The target is a winged helix-turn-helix domain-containing protein.

Target sequence: MKKTHKNRLVDYLSKHGSITSLEAIRDLGNTRLSATIHTLRHHDKYIIYSDMVEVENRFGGTTKVARYFADKNPISGELRKTIF

Starting antibody Fv, with VH and VL each numbered sequentially: VH: QVQLQESGPGLVKPSETLSLTCTVSGGSVSGGREIWGWIRQPPGKGLEWIGSILGRENTRYNPSLKSRVTISVDTSKNQFSLKMNSMTAADTAVYYCARLRFIDSDDGSPYVLLYIDYWGQGTLVTVSS VL: QSALTQPPSVSGAPGQRVAISCTGSSAIIGGSNGVHWYQQLPRTAPKLLIYGSSKRPSGVPDRFSGSQSGTSASLVITGLQPEDEADYFCQSIDESRSRLVFGTGTKVTVL

This is the structural model for those sequences.
């Protein structure tokens, strides 16, 4: 059975808890992470928040990128939902 | 300890827009898994949930008010805000800002239970000409 | 019509037991939704009293207890004290209308 970008992202977040756009491209082949996150938030009701994080660039400084975090059961990995 | 304080006008004319701000101290408005919300209480009456925001952008609104409500976050000031258009006399109430919390349900459902663990003092908003 | 109904008032003498019901449909009370309770002392903001139907936050005396069965939840105050005179509200989620809902409120009078 082929996995959709949505299903791949849910599996990734269940295992890893968070993701950036670079990780989505590299590990999931997804170039539209923000659209997939929008679907998870609004259609599936997953609790996903974001924050800006600094990553080192090759010029000795840092660059700010968004990281998305899923709320999940830490034992089972099941992603939590809310009607909000 | 987290503390919440409402600020804004106490008097609004009919048809105008209410703007309220809640200043959060003892915690971060953008951090963690917290939901920030607005609740109102007409004098001598019950409580009505207006809406909530998780993080910076994940908003939910009471369907009865949705067409005229916007909730937003300003992380640089550690504040969140309520904007409510087209005010009428029926909107006269004490307005509370609040922090909501999740807990897991007892039955294995992925849906969380939501409750309010901190309330602001409340600010009376009167809509009168 | 309210989604969660409470009696308008209950009363008791100091030391007595009072119970406050909160009744709704099974889509609101029942299943996964849980019921939470708030105490509102005169001219103050509400304060969390019970969450998850029966759990007490730190600092709430054990004379306050909550329970849930069927389409009804209950808050019980034993050993009633004068400072318990307040309004009490239940709260849950109405999944069918995608909103938080509060009960109609109950005034507790200490005689």
């Amino acid at each position: 059975m082929k996995k959709t970008h949505k299903n791949r992202l849910v599996d990734y977040l269940s295992k890893h808890g968070s993701i950036t756009s670079l990780e989505a491209i590299r590990d999931l082949g997804n170039t539209r992470l923000s659209a997939t996150i929008h679907t998870l938030r609004h259609h599936d009701k997953y609790i996903i928040y974001s924050d800006m994080v600094e990553v080192e660039n090759r010029f000795g400084g840092t660059t700010k990128v968004a990281r998305y975090f899923a709320d999940k059961n830490p034992i089972s990995g099941e992603l939590r939902k809310t009607i909000f | 300890q987290v503390q919440l304080q409402e600020s804004g006008p106490g008097l609004v004319k009919p048809s105008e827009t209410l703007s309220l701000t809640c200043t959060v101290s003892g915690g971060s408005v953008s951090g963690g898994r917290e939901i920030w919300g607005w609740i109102r209480q007409p004098p001598g009456k019950g409580l009505e949930w207006i809406g909530s925001i998780l993080g910076r952008e994940n908003t939910r609104y009471n369907p009865s008010l949705k067409s005229r409500v916007t909730i937003s976050v300003d992380t640089s000031k550690n504040q969140f805000s309520l904007k409510m258009n087209s005010m009428t006399a029926a909107d006269t109430a004490v307005y509370y800002c609040a922090r909501l919390r999740f807990i897991d349900s007892d039955d294995g459902s992925p849906y969380v239970l939501l409750y309010i663990d901190y309330w602001g003092q409340g600010t009376l908003v009167t809509v009168s000409s | 019509q309210s989604a969660l109904t409470q009696p308008p008032s209950v009363s008791g003498a100091p030391g007595q037991r009072v119970a406050i019901s909160c009744t709704g449909s099974s889509a609101i009370i029942g299943g996964s939704n849980g019921v939470h309770w708030y105490q509102q002392l005169p001219r103050t903001a509400p304060k969390l009293l019970i969450y998850g139907s029966s759990k007490r936050p730190s600092g709430v005396p054990d004379r306050f207890s909550g329970s849930q069965s069927g389409t009804s939840a209950s808050l019980v105050i034993t050993g009633l004290q004068p400072e318990d005179e307040a309004d009490y509200f239940c709260q849950s989620i109405d999944e069918s209308r995608s909103r938080l809902v509060f009960g109609t409120g109950t005034k507790v009078t200490v005689l």

All structures and binding effects described here are model predictions, and experiments might show something different.

What happens with VH R60F, which puts an aromatic ring in place of an arginine in CDR-H2?

The mutant ranks far lower than the starting design, which remains the current lead. VH R60 hydrogen-bonds to the backbone of target R41 and F84 and rests against F84, although it also lies near the like charge of target K45. With phenylalanine, no reliable binding arrangement emerges. The rigid ring may fit poorly here, but there are no dependable new contacts to confirm that.

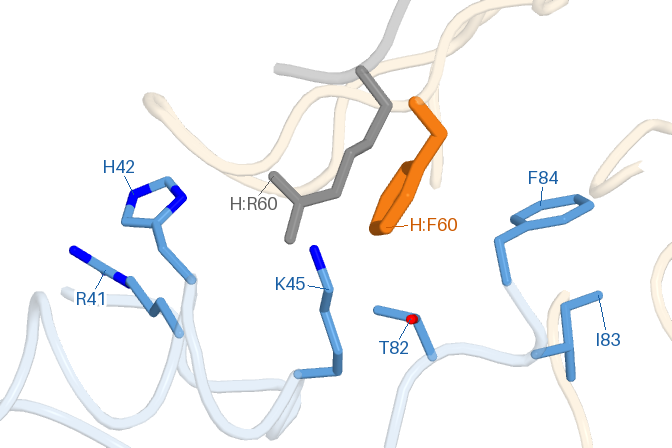
VH R60F, with the old side chain in gray, the new one in orange, and target residues including R41, K45 and F84 in blue. Here and below, any dashes link polar atoms that lie close in one sampled model; the text follows the consensus of the predictions, so the two can differ.

How does VH Y111E, from tyrosine to an acid in CDR-H3, affect the design?

The predicted effect is strongly negative. VH Y111 lies against target K81, T82 and I83, whereas the mutant cannot be placed with confidence. Glutamate might seem a natural partner for K81, but the broad surface of a ring probably matters more here than charge.

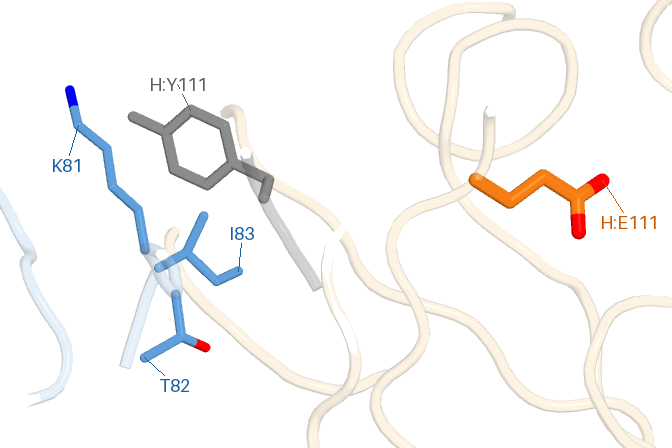
VH Y111E, overlaid on the earlier design's pose, beside target K81, T82 and I83.

What does a small, branched side chain do in CDR-H2, as in VH R60V?

This mutant ranks higher and becomes the current lead. Valine gives up arginine's hydrogen bonds and sits against target I83 and F84. VH I35 and S52 now reach F84, VH W49 moves from F84 to I83, and VH Y111 loses target T82 and I83. A compact hydrophobic residue plausibly lets the target's nonpolar tail settle in, while also removing the positive charge near target K45.

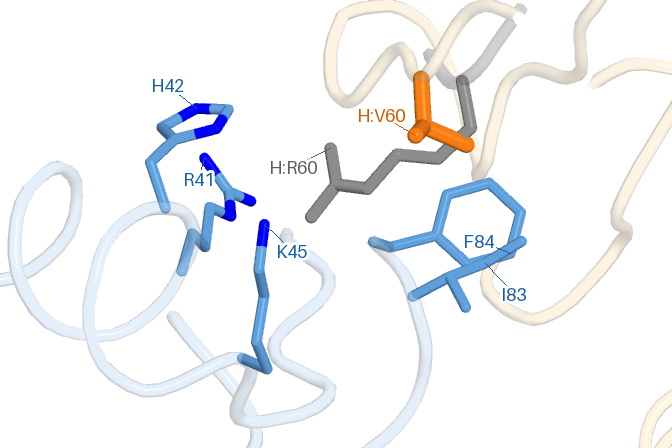
VH R60V with target R41, K45, I83 and F84.

With VH V60 carried forward, what follows from VH F102E in CDR-H3?

Predicted affinity is much lower. In the current lead, VH F102 contacts target I47 and D71, while the mutant has no trustworthy bound structure. In this background, trading a ring for a negative charge beside a hydrophobic residue and an acid may be costly.

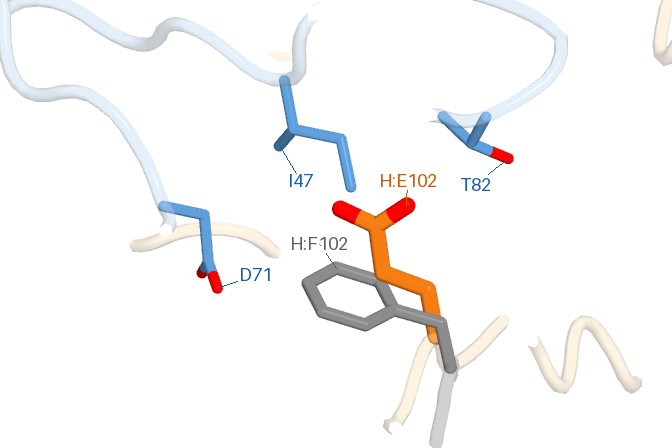
VH F102E, superimposed on the earlier design's pose, near target I47, D71 and T82.

How does the CDR-H3 combination VH F102E/D106P/Y111W compare with the current lead?

It scores about level and is not kept. VH E102 replaces the ring's contacts at target I47 and D71 with a hydrogen bond to Y49 and a salt bridge to R80. VH W111 covers target K45, K81 and T82, where tyrosine met only K81, and VH position 106 has no lasting contact in either form. Hydrogen bonds appear from VH E57 to target S50 and from the VH S109 backbone to target N73, while VH D104 and P110 lose packing against target R80 and K81, respectively. The cost of F102E evidently depends on its neighbors.

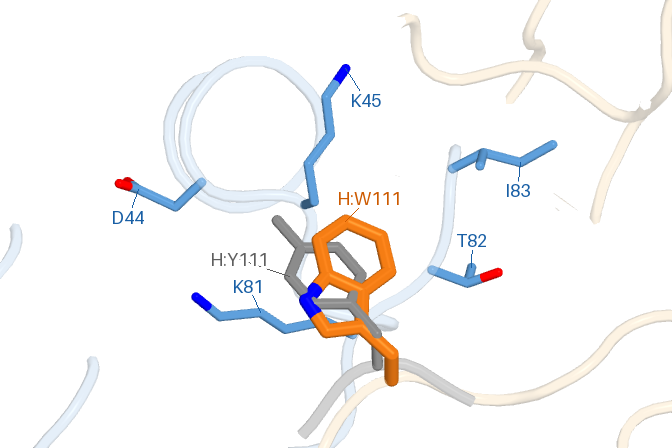
The VH Y111W mutation of this combination, with target K45, K81, T82 and I83.

What does VH Y111W do by itself?

Predicted affinity is essentially unchanged, and the current lead stays. The larger ring again extends from target K81 to K45 and T82, but VH N58 loses its packing against target R41, as does VH P110 against K81. The gains and losses may simply cancel.

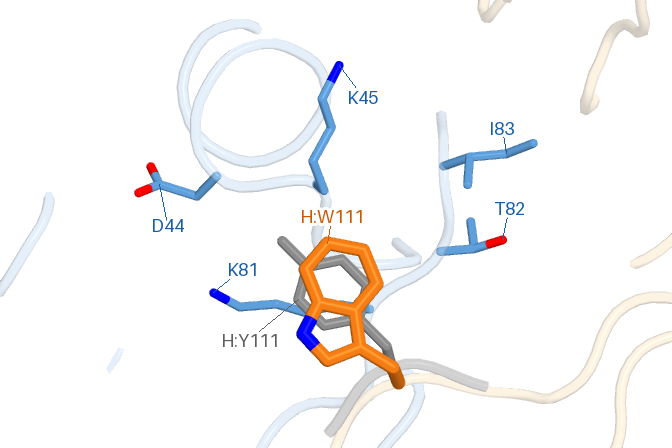
VH Y111W alongside target D44, K45, K81, T82 and I83.

Where does VH L54Y/D104W/P110Q, spanning CDR-H2 and CDR-H3, rank?

It ranks far below the current lead. Before mutation, VH L54 touches target F84, VH D104 forms a salt bridge with target R80, and VH P110 lies against target E78 and K81, pairing backbones with K81. No convincing complex is predicted afterward. Added bulk, lost charge pairing and a looser loop could each contribute, and this mutant cannot separate them.

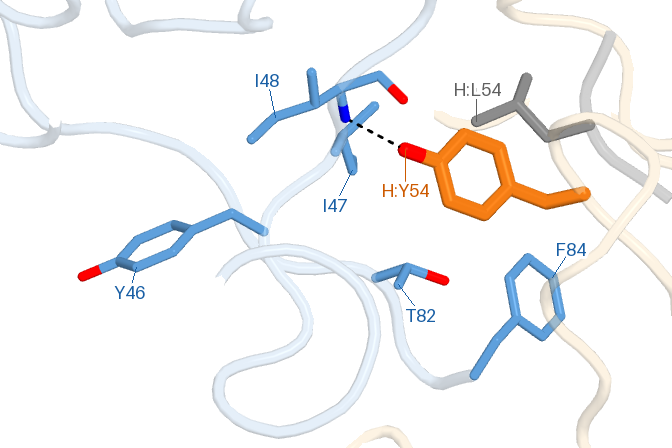
VH L54Y near target Y46, I47, I48 and F84.

What comes of reversing a CDR-H3 charge with VH D104K?

The result is a much poorer predicted binder. VH D104 both packs and pairs its charge with target R80, and the lysine mutant has no dependable placement. The likely reason is that an attraction to R80 has been exchanged for a repulsion.

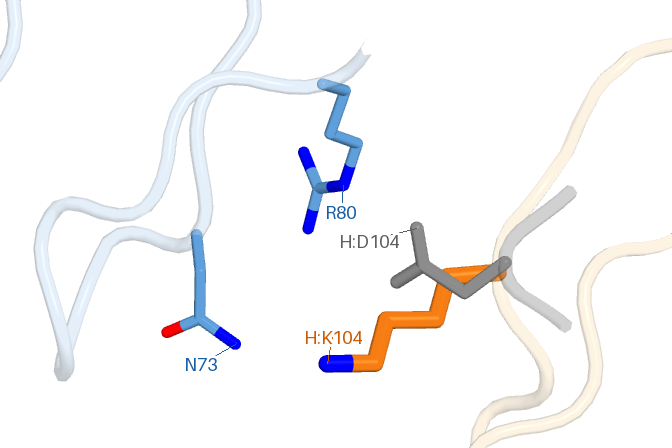
VH D104K with target N73 and R80.

How does the Fv respond to VH S52V/Y111T together with VL R97F?

It scores well below the current lead. VH S52 in CDR-H2 originally meets target F84, VH Y111 meets target K81, and VL R97 in CDR-L3 meets target I83. The mutant's position is too uncertain to assign new contacts. Losing the ring at VH 111 recalls Y111E, but either of the other mutations could also be responsible.

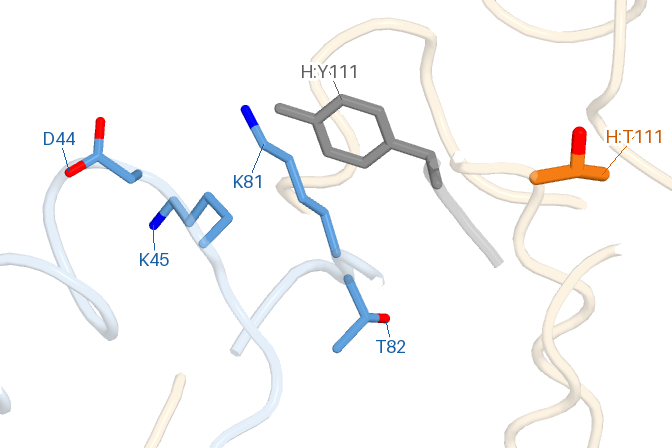
VH Y111T, placed on the earlier design's pose, beside target K45, K81 and T82.

What is the effect of VH L54S, which makes a CDR-H2 side chain small and polar?

The predicted effect is negative, and large. VH L54 presses against target F84 in the current lead, and with serine the prediction settles on no clear binding mode. This suggests that leucine supplies nonpolar surface around F84 that a short hydroxyl side chain cannot replace.

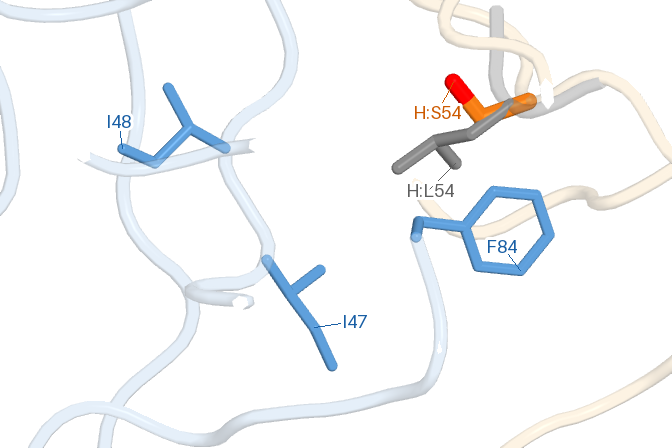
VH L54S, overlaid on the earlier design's pose, with target I47, I48 and F84.

How does VH F102E/Y111W/L114P, all within CDR-H3, fare?

It is a better predicted binder and becomes the current lead, with all three mutations joining R60V. Where VH F102 contacted target I47 and D71, E102 hydrogen-bonds to T82 and touches F84. VH W111 spreads from target K81 to K45, T82 and I83, and VH P114 meets both I83 and F84, where leucine met only I83.

Elsewhere, VH N58 leaves target R41 and hydrogen-bonds to H42 and the F84 backbone, VH W49 returns from I83 to F84, and VH D104 loses packing against target R80. Proline may shape the loop so that it closes around the target's tail, but the gain belongs to the combination, since no mutant isolates L114P.

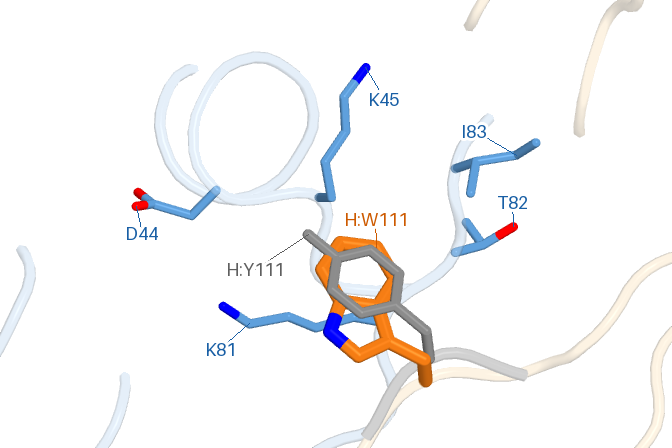
VH Y111W within this combination, shown with target K45, K81, T82 and I83.

What happens when VH G108S/P114V in CDR-H3 is paired with VL I93W in CDR-L3?

Predicted affinity is far lower. In the current lead, VH G108 only grazes target I75 and S76, VH P114 contacts target I83 and F84, and VL I93 also contacts I83. The mutant yields no credible bound arrangement. A change in loop shape or crowding by tryptophan could be the cause, though neither is tested separately.

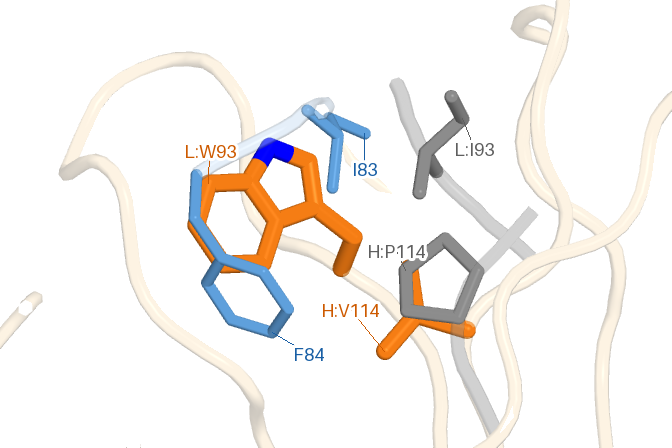
VH P114V and VL I93W around target I83 and F84.

What does replacing a CDR-H3 proline with an acid, VH P110E, do?

The mutant scores far below the current lead. Glutamate keeps proline's backbone hydrogen bond to target K81 and its contact with target E78, but it no longer packs against K81 and brings a negative charge close to E78. VH N58 loses its hydrogen bonds to target H42 and F84, and VH S109 loses its bond to target N73. Repulsion and the loss of proline's rigidity are both plausible causes.

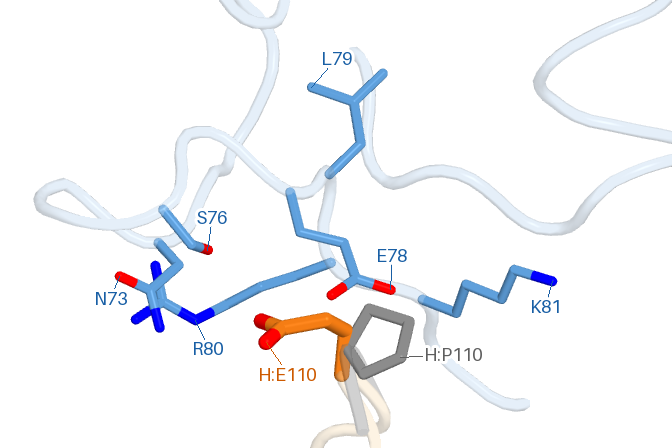
VH P110E among target N73, E78, R80 and K81.

How does VH I35M/E102Y with VL L100V, altering CDR-H1, CDR-H3 and CDR-L3, compare?

It ranks lower. VH M35 touches target F84 as isoleucine did, but VH Y102 turns to target I47 and R80, giving up glutamate's bond to T82 and contact with F84. The shorter VL V100 only brushes target I83 and F84, which leucine packed against. Also lost are the VH N58 bond to target H42 and the packing of VH V112 and P114 on target I47 and I83, respectively. Together, the mutations appear to loosen the enclosure of the tail.

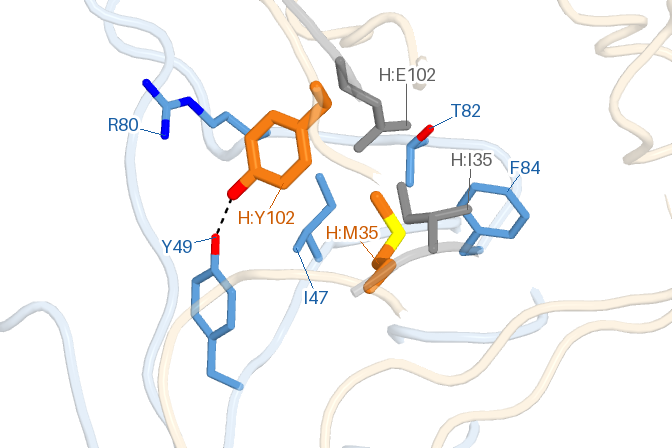
VH E102Y and I35M with target I47, R80, T82 and F84.

What follows from returning a positive charge to CDR-H2 with VH V60K?

The predicted effect is negative. Lysine keeps valine's contact with target F84 and adds a hydrogen bond to its backbone. However, VH I35 loses F84, VH P114 loses target I83, and VH N58 no longer bonds to target H42. As with arginine, a long charged side chain seems to cost more in surrounding packing than its hydrogen bonding returns.

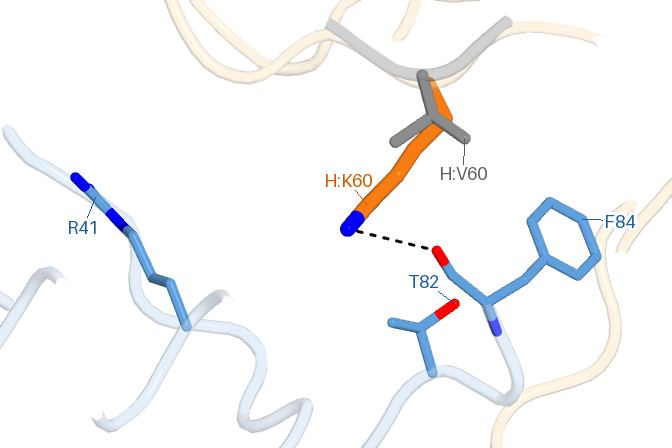
VH V60K, with the old binder overlaid on the new pose, near target R41, T82 and F84.

How does VH D106P in CDR-H3 behave as a single mutation?

It gives a poorer predicted binder than the current lead. VH D106 makes only glancing contact with target I75, and proline makes no persistent contact at all. The contacts do not explain this result, although a restriction of the loop's backbone is one possibility.

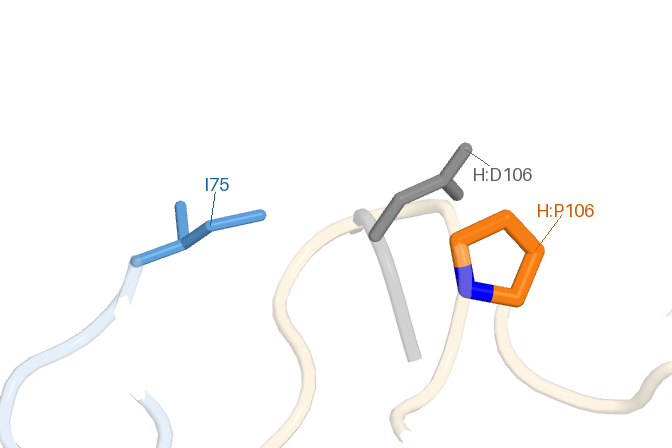
VH D106P and target I75.

What do the conservative swaps VH E57D/N58Q in CDR-H2 and VL R97K in CDR-L3 add up to?

Their combined predicted effect is sharply negative. VH D57 forms a salt bridge with target R41, which glutamate hardly reached, and a hydrogen bond to S50. VH Q58 trades asparagine's bonds to target H42 and F84 for packing on R41 and bonds to the Y46 and I48 backbone. VL K97 loses arginine's faint contact with target I83. Meanwhile VH L100 loses target F84, VH E102 its bond to target T82, and VH P114 its contact with I83. The new polar contacts apparently fail to make up for those lost at the tail.

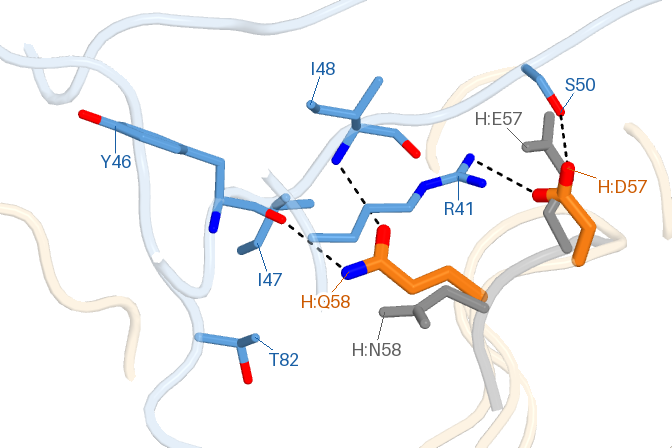
VH N58Q and E57D, with the old binder superimposed on the new pose, beside target R41, Y46, I48 and S50.

What results from VH V60K/W111Y/P114L, which combines a CDR-H2 lysine with two original CDR-H3 residues?

The mutant ranks much lower than the current lead. VH K60 again adds a bond to the target F84 backbone, but VH Y111 loses target K45, VH L114 loses target I83, and the binder shifts on the target. VH I35 and S52 leave F84, VH N58 bonds to the target I48 backbone instead of H42, and VH L113 picks up I83. VH E102 now lies near the like charge of target D71, which fits the idea that this glutamate needs suitable neighbors, though V60K is also unfavorable alone.

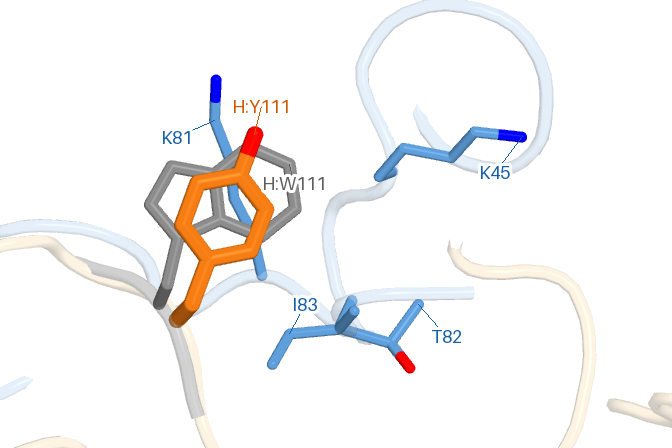
VH W111Y with target K45, K81, T82 and I83.

The best design overall carries VH R60V/F102E/Y111W/L114P with VL unchanged. It ranks far higher than the starting design, and its interface is predicted with moderate confidence.

Its sequence is: VH: QVQLQESGPGLVKPSETLSLTCTVSGGSVSGGREIWGWIRQPPGKGLEWIGSILGRENTVYNPSLKSRVTISVDTSKNQFSLKMNSMTAADTAVYYCARLREIDSDDGSPWVLPYIDYWGQGTLVTVSS VL: QSALTQPPSVSGAPGQRVAISCTGSSAIIGGSNGVHWYQQLPRTAPKLLIYGSSKRPSGVPDRFSGSQSGTSASLVITGLQPEDEADYFCQSIDESRSRLVFGTGTKVTVL

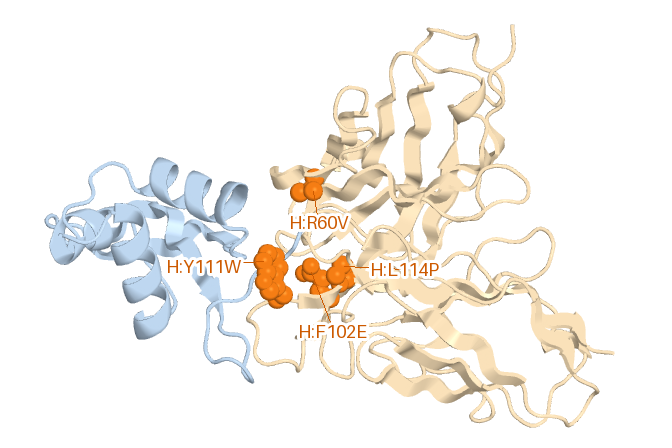
The whole final complex, with the target in pale blue, the binder in pale orange and the side chains that differ from the start as orange spheres.

Against this target, the predictions favor a close-fitting, largely nonpolar pocket for the terminal residues I83 and F84. VH I35, W49, S52, V60, L100 and P114 line it, along with VL I93 and L100. Compact valine is preferred at VH 60, and leucine at VH 54. Hydrogen bonds border the pocket, from VH N58 to target H42 and the F84 backbone, and from VH E102 to target T82. That glutamate is favored in combination with VH W111 and P114, and strongly disfavored when introduced alone.

Along CDR-H3, the predictions favor an acid at VH 104 facing target R80, proline at VH 110 beside target E78, and an aromatic ring at VH 111 over target K81, whose backbone pairs with VH P110 and V112. They argue against long charged or aromatic residues at VH 60, serine at VH 54, a positive charge at VH 104, an acid at VH 110 or 111, and proline added alone at VH 106. Extra hydrogen bonds are also best avoided when they come at the expense of packing around target I83 and F84.